# Mutations in an antibody Fv directed at a KTSC domain-containing protein

Target, a KTSC domain-containing protein from Gammaproteobacteria: MEDELTIEIDGVQYTALYSVFGDTLTVSLPDESQRYTELRGLNPISAARVHLRAYVGGVTKQKKQEV

Starting Fv: VH: EVQLLESGGGLVQPGGSLRLSCAASGFTFSSHRMSWVRQAPGKGLEWVSTISIGGGDTYDAESVKGRFTISRDNSKNTLYLQMNSLRAEDTAVYYCAKFPVRITRPGAKPEKDPWGQGTLVTVSS VL: QSALTQPRSVSGSPGQSVTISCTGTRSDVGIGSFVSWYQQHPGKAPKVIIYDVSKRPSGVPDRFSGSKSGNTASLTISGLQAEDEADYYCSAAYNNLRLFGGGTKVTVL

Backbone model:
Amino acid sequence: MEDELTIEIDGVQYTALYSVFGDTLTVSLPDESQRYTELRGLNPISAARVHLRAYVGGVTKQKKQEV
Amino acid sequence: EVQLLESGGGLVQPGGSLRLSCAASGFTFSSHRMSWVRQAPGKGLEWVSTISIGGGDTYDAESVKGRFTISRDNSKNTLYLQMNSLRAEDTAVYYCAKFPVRITRPGAKPEKDPWGQGTLVTVSS
Amino acid sequence: QSALTQPRSVSGSPGQSVTISCTGTRSDVGIGSFVSWYQQHPGKAPKVIIYDVSKRPSGVPDRFSGSKSGNTASLTISGLQAEDEADYYCSAAYNNLRLFGGGTKVTVL
């Protein structure tokens, strides 16, 4: 089962895909890089959101470091 | 306008080394994963290697693992490919590429994401 | 070899439609990945014409459309024109790797 998750930061929308097979969550980030989490009772959407927010933090930090 | 310009190709003997460069402009280079893709004469596209935005993670095709090293210098907006232990089957045009992303900015048009024109590497005795 | 299977060639007359398939495993085309399509004219660099399965970049005509069902993605070119004669490649990410299909030559009769 594959679902979309979108978050909006400062008007910019970032979309990830996530799916669960067995107990393993796979998250495809907006640039198609992938992260994996063994859920062990975690909510899949919440875990995927953590990965997506981390991605967004990394991308926006790099942009602000233009000097 | 996004531009990618590859350089450093040439003729080299088997077992030799070559370093490719890709100069990037027109976008925030440090915010994008970057890749090398090659195309042997008369053949299809083959992914070679990808590097994360900070350079901390690299991923290589099995055919080049241990021989090629992708790297980047975000302060110079430049992507590199160090090619060692070259073989005849490495003969190809090498493209610098970024792949489309699932990011929607207000008022922005869907990106064209052009590749560079490529640089030819010929491995021959 | 290519992990994504495409037909070697397809052909059509001007004004007709052609469809190119791109088939992989569920993890290649289906689960956790999206599909992009590249057009390449002889001697030119590849150009993205479809990304995220069905989205068109700026400047790509709407006669190019993409879809996905199961482990197969499809590119359809409707209203075929002479300039559509080119090689077409599908691509998908898998496990932080990038896959390309073997390419399909489109011939306009």

The site spanned the target's strands, the loop residues G11, P30 and D31, and a helix bearing V59, Q62 and K63. CDR-H3 paired its backbone with Q13, T15 and P30, CDR-H1 and CDR-H2 met the helix, and the light chain reached E2, E32, Q34 and Y36.

All structures and binding effects were predicted from modelled interfaces, and none was measured. H: and L: mark heavy- and light-chain residues, numbered sequentially along each chain; target residues have no prefix. Each round was built on, and compared with, the best design so far.

Round 1. Given H:G54D and H:T104R, the model expected improved binding, and both were carried forward. In CDR-H3, arginine kept the backbone pairing with Q13 and added a side-chain hydrogen bond to it. Position H:54, in CDR-H2, had no steady contact before or after. The longer polar side chain at H:104 may have helped, but neither mutation was tested alone.

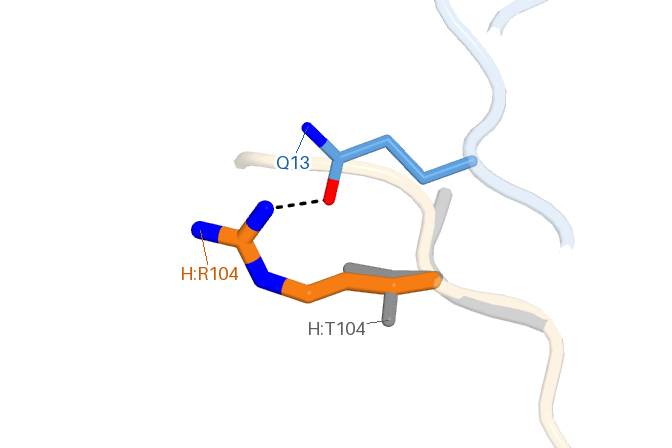
H:T104R beside target Q13, with the old side chain gray, the new one orange and target residues blue. Here and below, any dashes link polar atoms that lie close in one sampled model; the description keeps to bonds found in a majority of the models.

Round 2. In the H:S30G variant, the predicted interaction was preserved, and the best design so far stood. The CDR-H1 serine had packed against Q62, which glycine only grazed, suggesting that this helix contact contributed little.

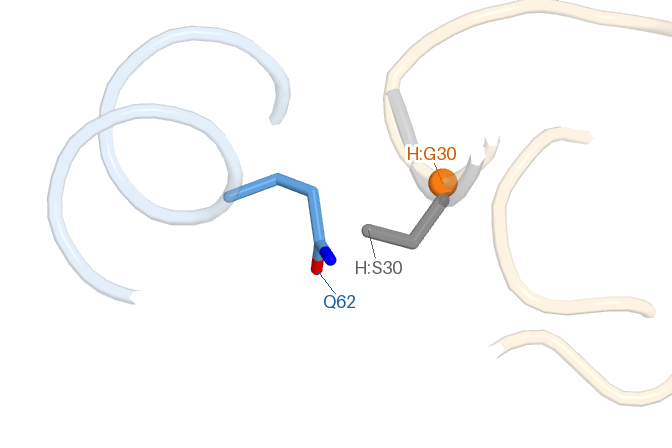
H:S30G beside target Q62.

Round 3. With H:F99L and L:N96G, the Fv was a far weaker binder by the model's reckoning, and both were dropped. H:F99 in CDR-H3 had only brushed E32, whereas L:N96 in CDR-L3 had packed and hydrogen-bonded with Q34. Removing that amide side chain was one plausible cause, but the variant could not be placed reliably on the target.

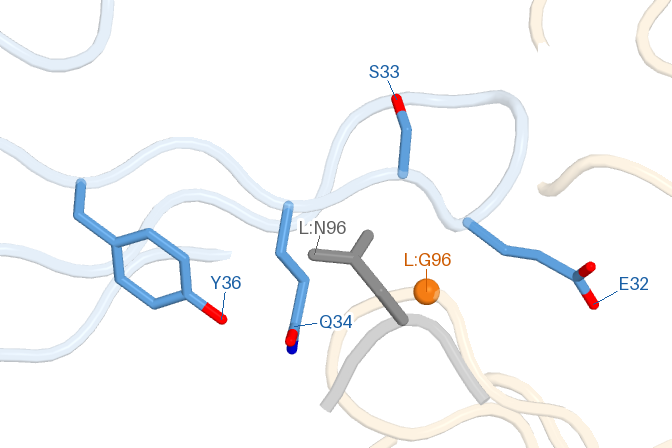
L:N96G laid onto the earlier design's pose, with target E32, S33, Q34 and Y36.

Round 4. Given H:T28I and L:N95R, expected binding was essentially unaltered, and neither was kept. Isoleucine in CDR-H1 packed against K63 as threonine had. Arginine in CDR-L3 gave up the asparagine's hydrogen bonds to Q34 and Y36, while the H:R104 side-chain bond to Q13 and an L:N96 backbone bond to Q34 also lapsed. The contacts did not explain why these losses were tolerated.

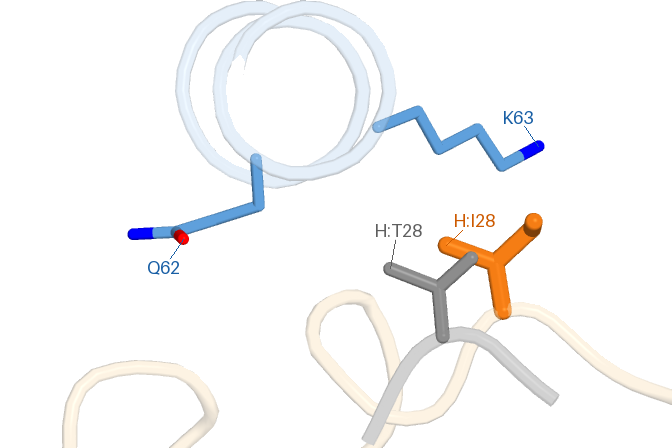
H:T28I with target Q62 and K63.

Round 5. In the variant carrying H:S31G and H:I103L, the modelled interaction was greatly weakened, and both were discarded. Glycine in CDR-H1 lost the serine's packing on V59. Leucine in CDR-H3 retained Y14 but lost P30, and the neighboring H:R102–T15 backbone bond and H:R104–Q13 side-chain bond disappeared. Leucine's different branching may have shifted the loop, although the glycine could have contributed.

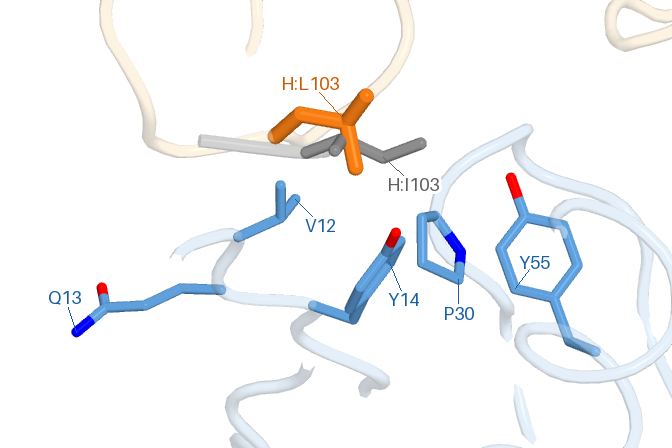
H:I103L among target V12, Q13, Y14, P30 and Y55.

Round 6. By the model's reckoning, H:R105Y gave a stronger binder, and it was adopted. The CDR-H3 arginine had packed on V12 while holding a positive charge near K63. Tyrosine kept the packing and hydrogen-bonded to the lysine, plausibly replacing repulsion with attraction. The H:S30 contact with Q62 and the H:R104 side-chain bond to Q13 were lost.

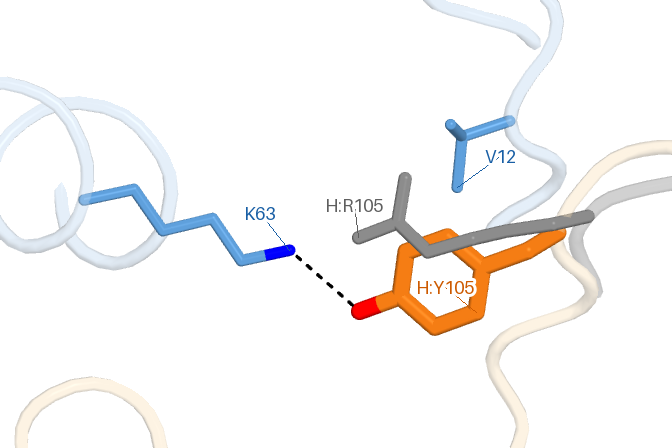
H:R105Y with target V12 and K63.

Round 7. Given H:A108G and L:F34W, the model expected better binding, and both were retained. In CDR-L1, phenylalanine had packed on P30 and E32; tryptophan spread across T15, A16, L17, S28, L29 and E32 and hydrogen-bonded to E4. H:R102 gained a salt bridge to E32 and L:G32 a backbone bond to E2, while CDR-H1 packing on K63 and H:R102 packing on L17 lapsed. Position H:108 in CDR-H3 never made steady contact. The larger ring with its NH donor was thus the likelier cause, though it was not isolated.

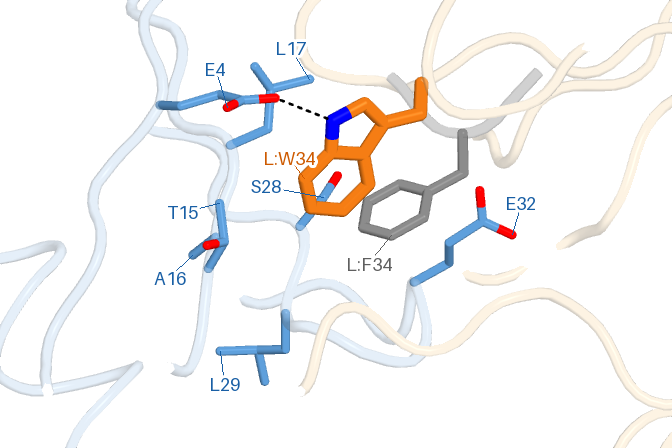
L:F34W with target E4, T15, A16, L17, S28, L29 and E32.

Round 8. In the variant with H:F99Y and L:S27Y, the predicted interaction was much weakened, and neither advanced. H:F99 had lain marginally against E32, and L:S27, in CDR-L1, against F21. Either larger side chain might have crowded its surroundings, but no dependable pose emerged to show it.

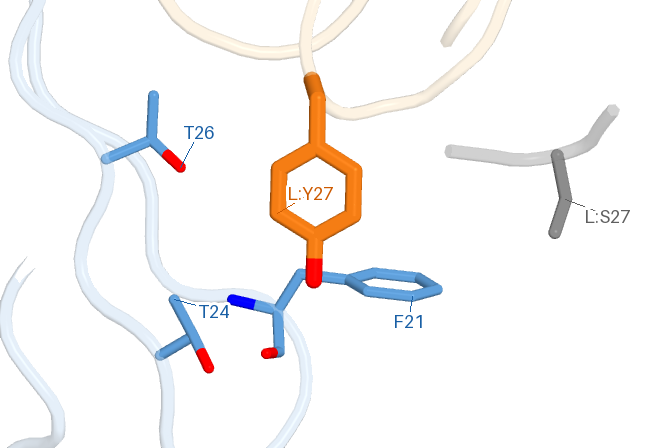
L:S27Y laid onto the earlier design's pose, with target F21, T24 and T26.

Round 9. With H:P100L and H:R104Y, the model judged the Fv a far weaker binder, and both were rejected. Tyrosine kept the backbone bond to Q13 and added packing there. At H:100, proline had skimmed P30 and D31, and leucine skimmed only P30. The H:R102–E32 salt bridge and the L:S33–Q34 hydrogen bond vanished. Proline may have held CDR-H3 in shape, but the two effects were not separated.

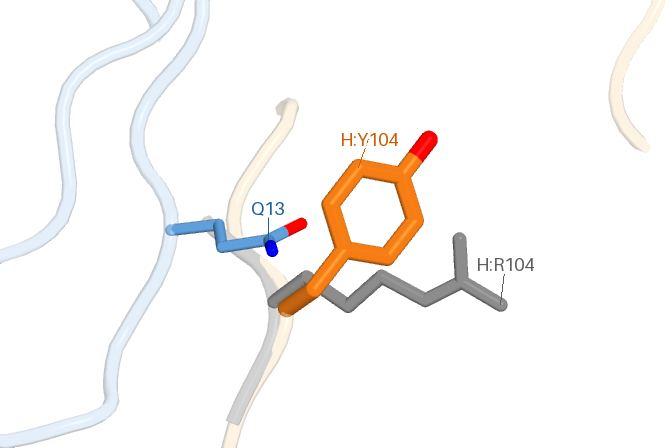
H:R104Y beside target Q13.

Round 10. Given H:I103Q and L:W34L, expected binding was sharply diminished, and neither was kept. Glutamine still packed on Y14, but leucine retained only E32 from the tryptophan's broad footprint and could not hydrogen-bond to E4. H:R102 packing and the L:G32–S28 bond also suffered, while CDR-H1 gained helix contacts. Loss of the indole probably mattered, although a polar residue at H:103 may have added to the cost.

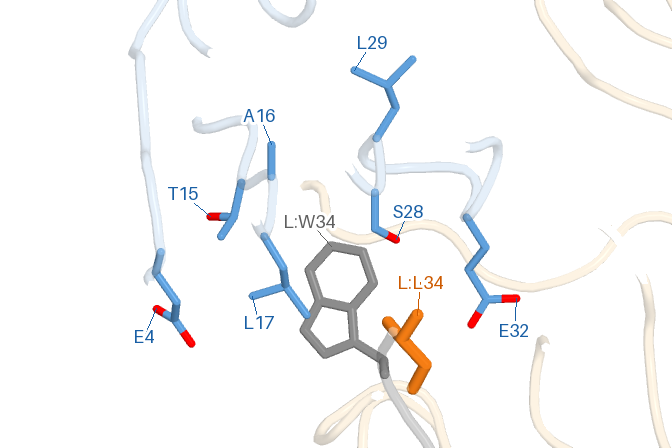
L:W34L with target E4, T15, A16, L17, S28, L29 and E32.

Round 11. In the H:Y105R revertant, the computed interaction was about preserved, and tyrosine stayed. Arginine again packed on V12 and put like charge near K63 in place of the hydrogen bond. The advantage seen in round 6 therefore appeared modest or dependent on the surrounding design.

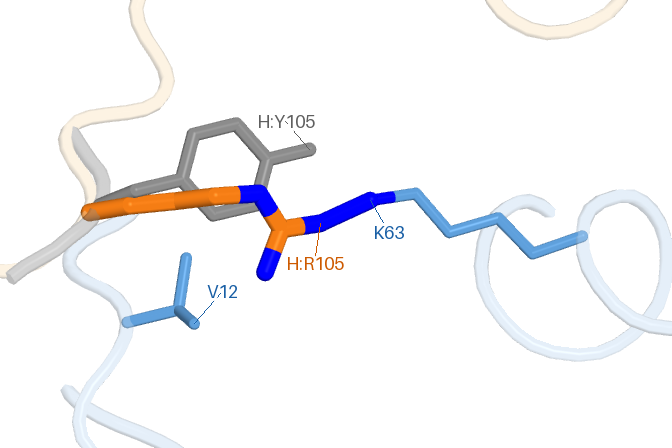
H:Y105R with target V12 and K63.

Round 12. By the model's reckoning, the L:G30Q variant bound about as well as the best design so far, which was retained. The CDR-L1 glycine had grazed E2, and glutamine found no steady partner. The L:G32 backbone bonds to E2 and S28 and H:V101 packing on P30 lapsed, while H:T28 regained K63, suggesting some tolerance among these contacts.

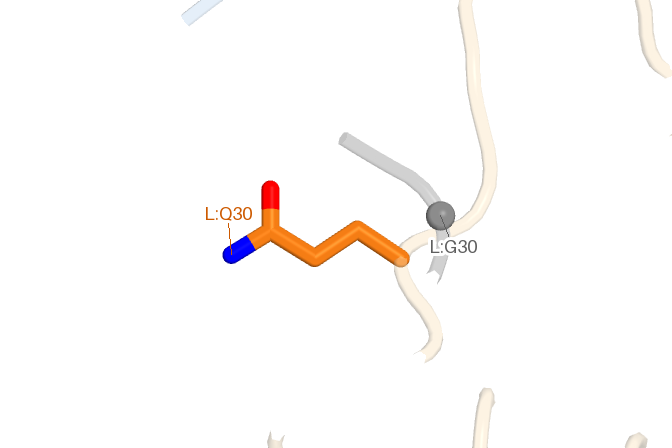
L:G30Q, with no target residue close enough to be drawn.

Round 13. Given L:Y94G alone, the model expected greatly diminished binding, and the mutation was dropped. Both residues made only glancing contact with Q34, yet the H:R33–D31 and L:S33–Q34 hydrogen bonds and L:W34 packing on T15 were lost. The effect was probably indirect, with glycine loosening CDR-L3 and its neighbors.

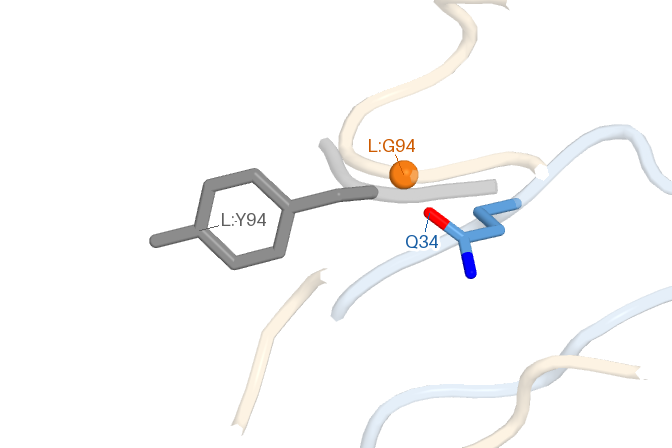
L:Y94G beside target Q34.

Round 14. In the variant with H:P106S and L:D28L, the predicted interaction was severely weakened, and both were discarded. Serine in CDR-H3 traded proline's packing on G11 and V12 for a backbone bond to G11. Leucine in CDR-L1 lost the aspartate's contact with F21, although L:R26 moved onto that ring and L:I31 onto E2. The H:V101–P30 and L:S33–Q34 contacts also lapsed. Either mutation could have disturbed its loop's shape.

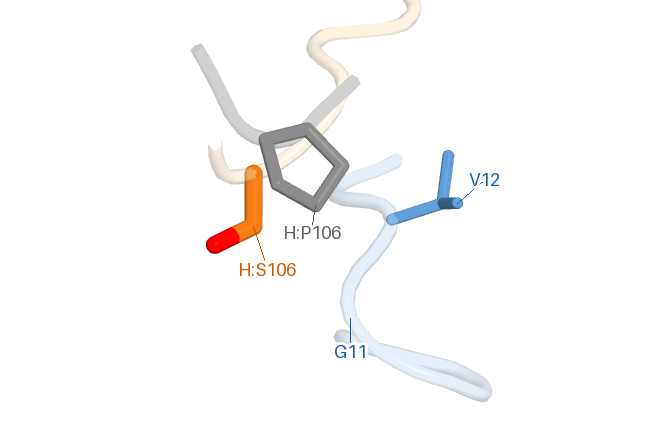
H:P106S with target G11 and V12.

Round 15. With H:R33H and L:S27W, the Fv was a much weaker binder in the model, and neither was adopted. The CDR-H1 arginine had hydrogen-bonded to the D31 backbone and packed on D31 and S33; L:S27 had scarcely reached F21. The variant's placement was too uncertain to assign contacts. Histidine may have been too short, or tryptophan too bulky, as tyrosine may have been in round 8.

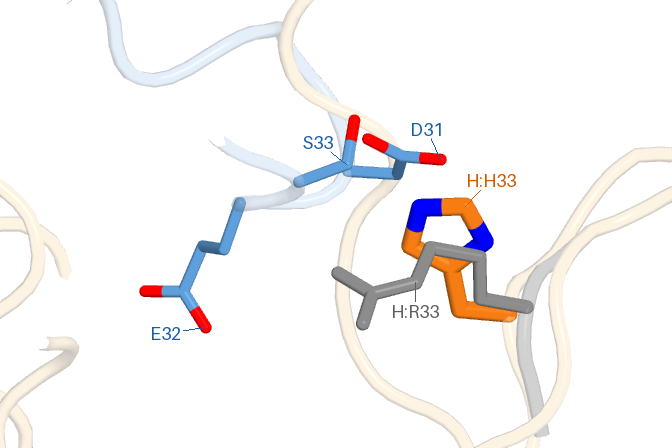
H:R33H laid onto the earlier design's pose, with target D31, E32 and S33.

Round 16. Given L:Y94E, expected binding was about unchanged, and tyrosine was kept. Glutamate likewise only brushed Q34. The H:V101–P30 and L:S33–Q34 contacts lapsed and H:S31 gained K63, but the H:R33–D31 bond survived. Together with round 13, this suggested that L:94 needed a side chain to support the loop, though not necessarily an aromatic one.

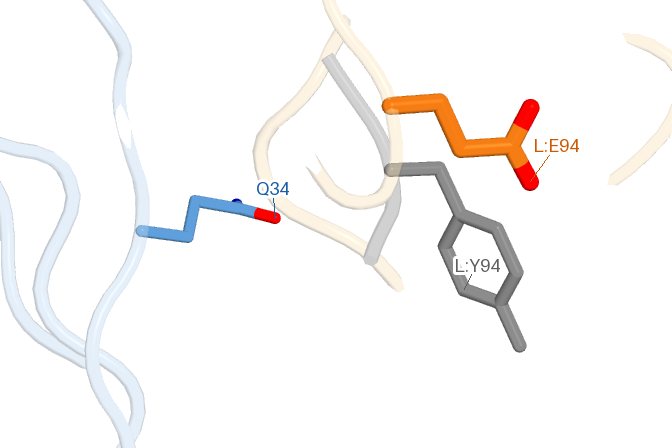
L:Y94E beside target Q34.

The best design overall came from round 7 and carried H:G54D, H:T104R, H:R105Y, H:A108G and L:F34W. It had a confidently modelled interface and was predicted to bind far better than the starting Fv.

Final Fv: VH: EVQLLESGGGLVQPGGSLRLSCAASGFTFSSHRMSWVRQAPGKGLEWVSTISIDGGDTYDAESVKGRFTISRDNSKNTLYLQMNSLRAEDTAVYYCAKFPVRIRYPGGKPEKDPWGQGTLVTVSS VL: QSALTQPRSVSGSPGQSVTISCTGTRSDVGIGSWVSWYQQHPGKAPKVIIYDVSKRPSGVPDRFSGSKSGNTASLTISGLQAEDEADYYCSAAYNNLRLFGGGTKVTVL

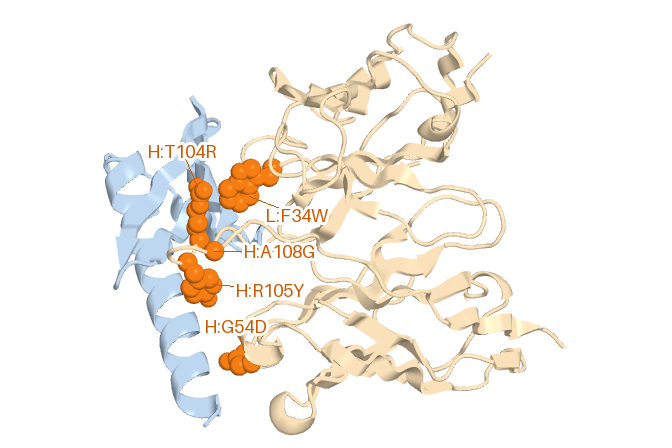
The final complex, with the target pale blue, the binder pale orange and side chains that differ from the start as orange spheres.

The predictions favored a binder that pairs the backbone of H:102 and H:104 with Q13, T15 and P30, and sets a large aromatic donor, L:W34, over T15–L17 and S28–L29 within reach of E4. Nonpolar packing came from H:I103 on Y14, H:P106 on G11 and V12, and H:I53 on V59. The acidic residues were met by positive side chains: H:R102 and L:R98 at E32, L:K68 at E2, and H:R33 at the D31 backbone. Q34 took polar partners, L:S33 and L:N96. Tyrosine at H:105 suited V12 and K63, although arginine was tolerated in the final background.

The clearest thing to avoid was glycine at L:94. With less certainty, because these mutations came in pairs, the predictions also disfavored shrinking L:W34, H:R33 or L:N96, placing bulky rings at L:27, and replacing H:F99, H:I103, L:D28 or the prolines at H:100 and H:106.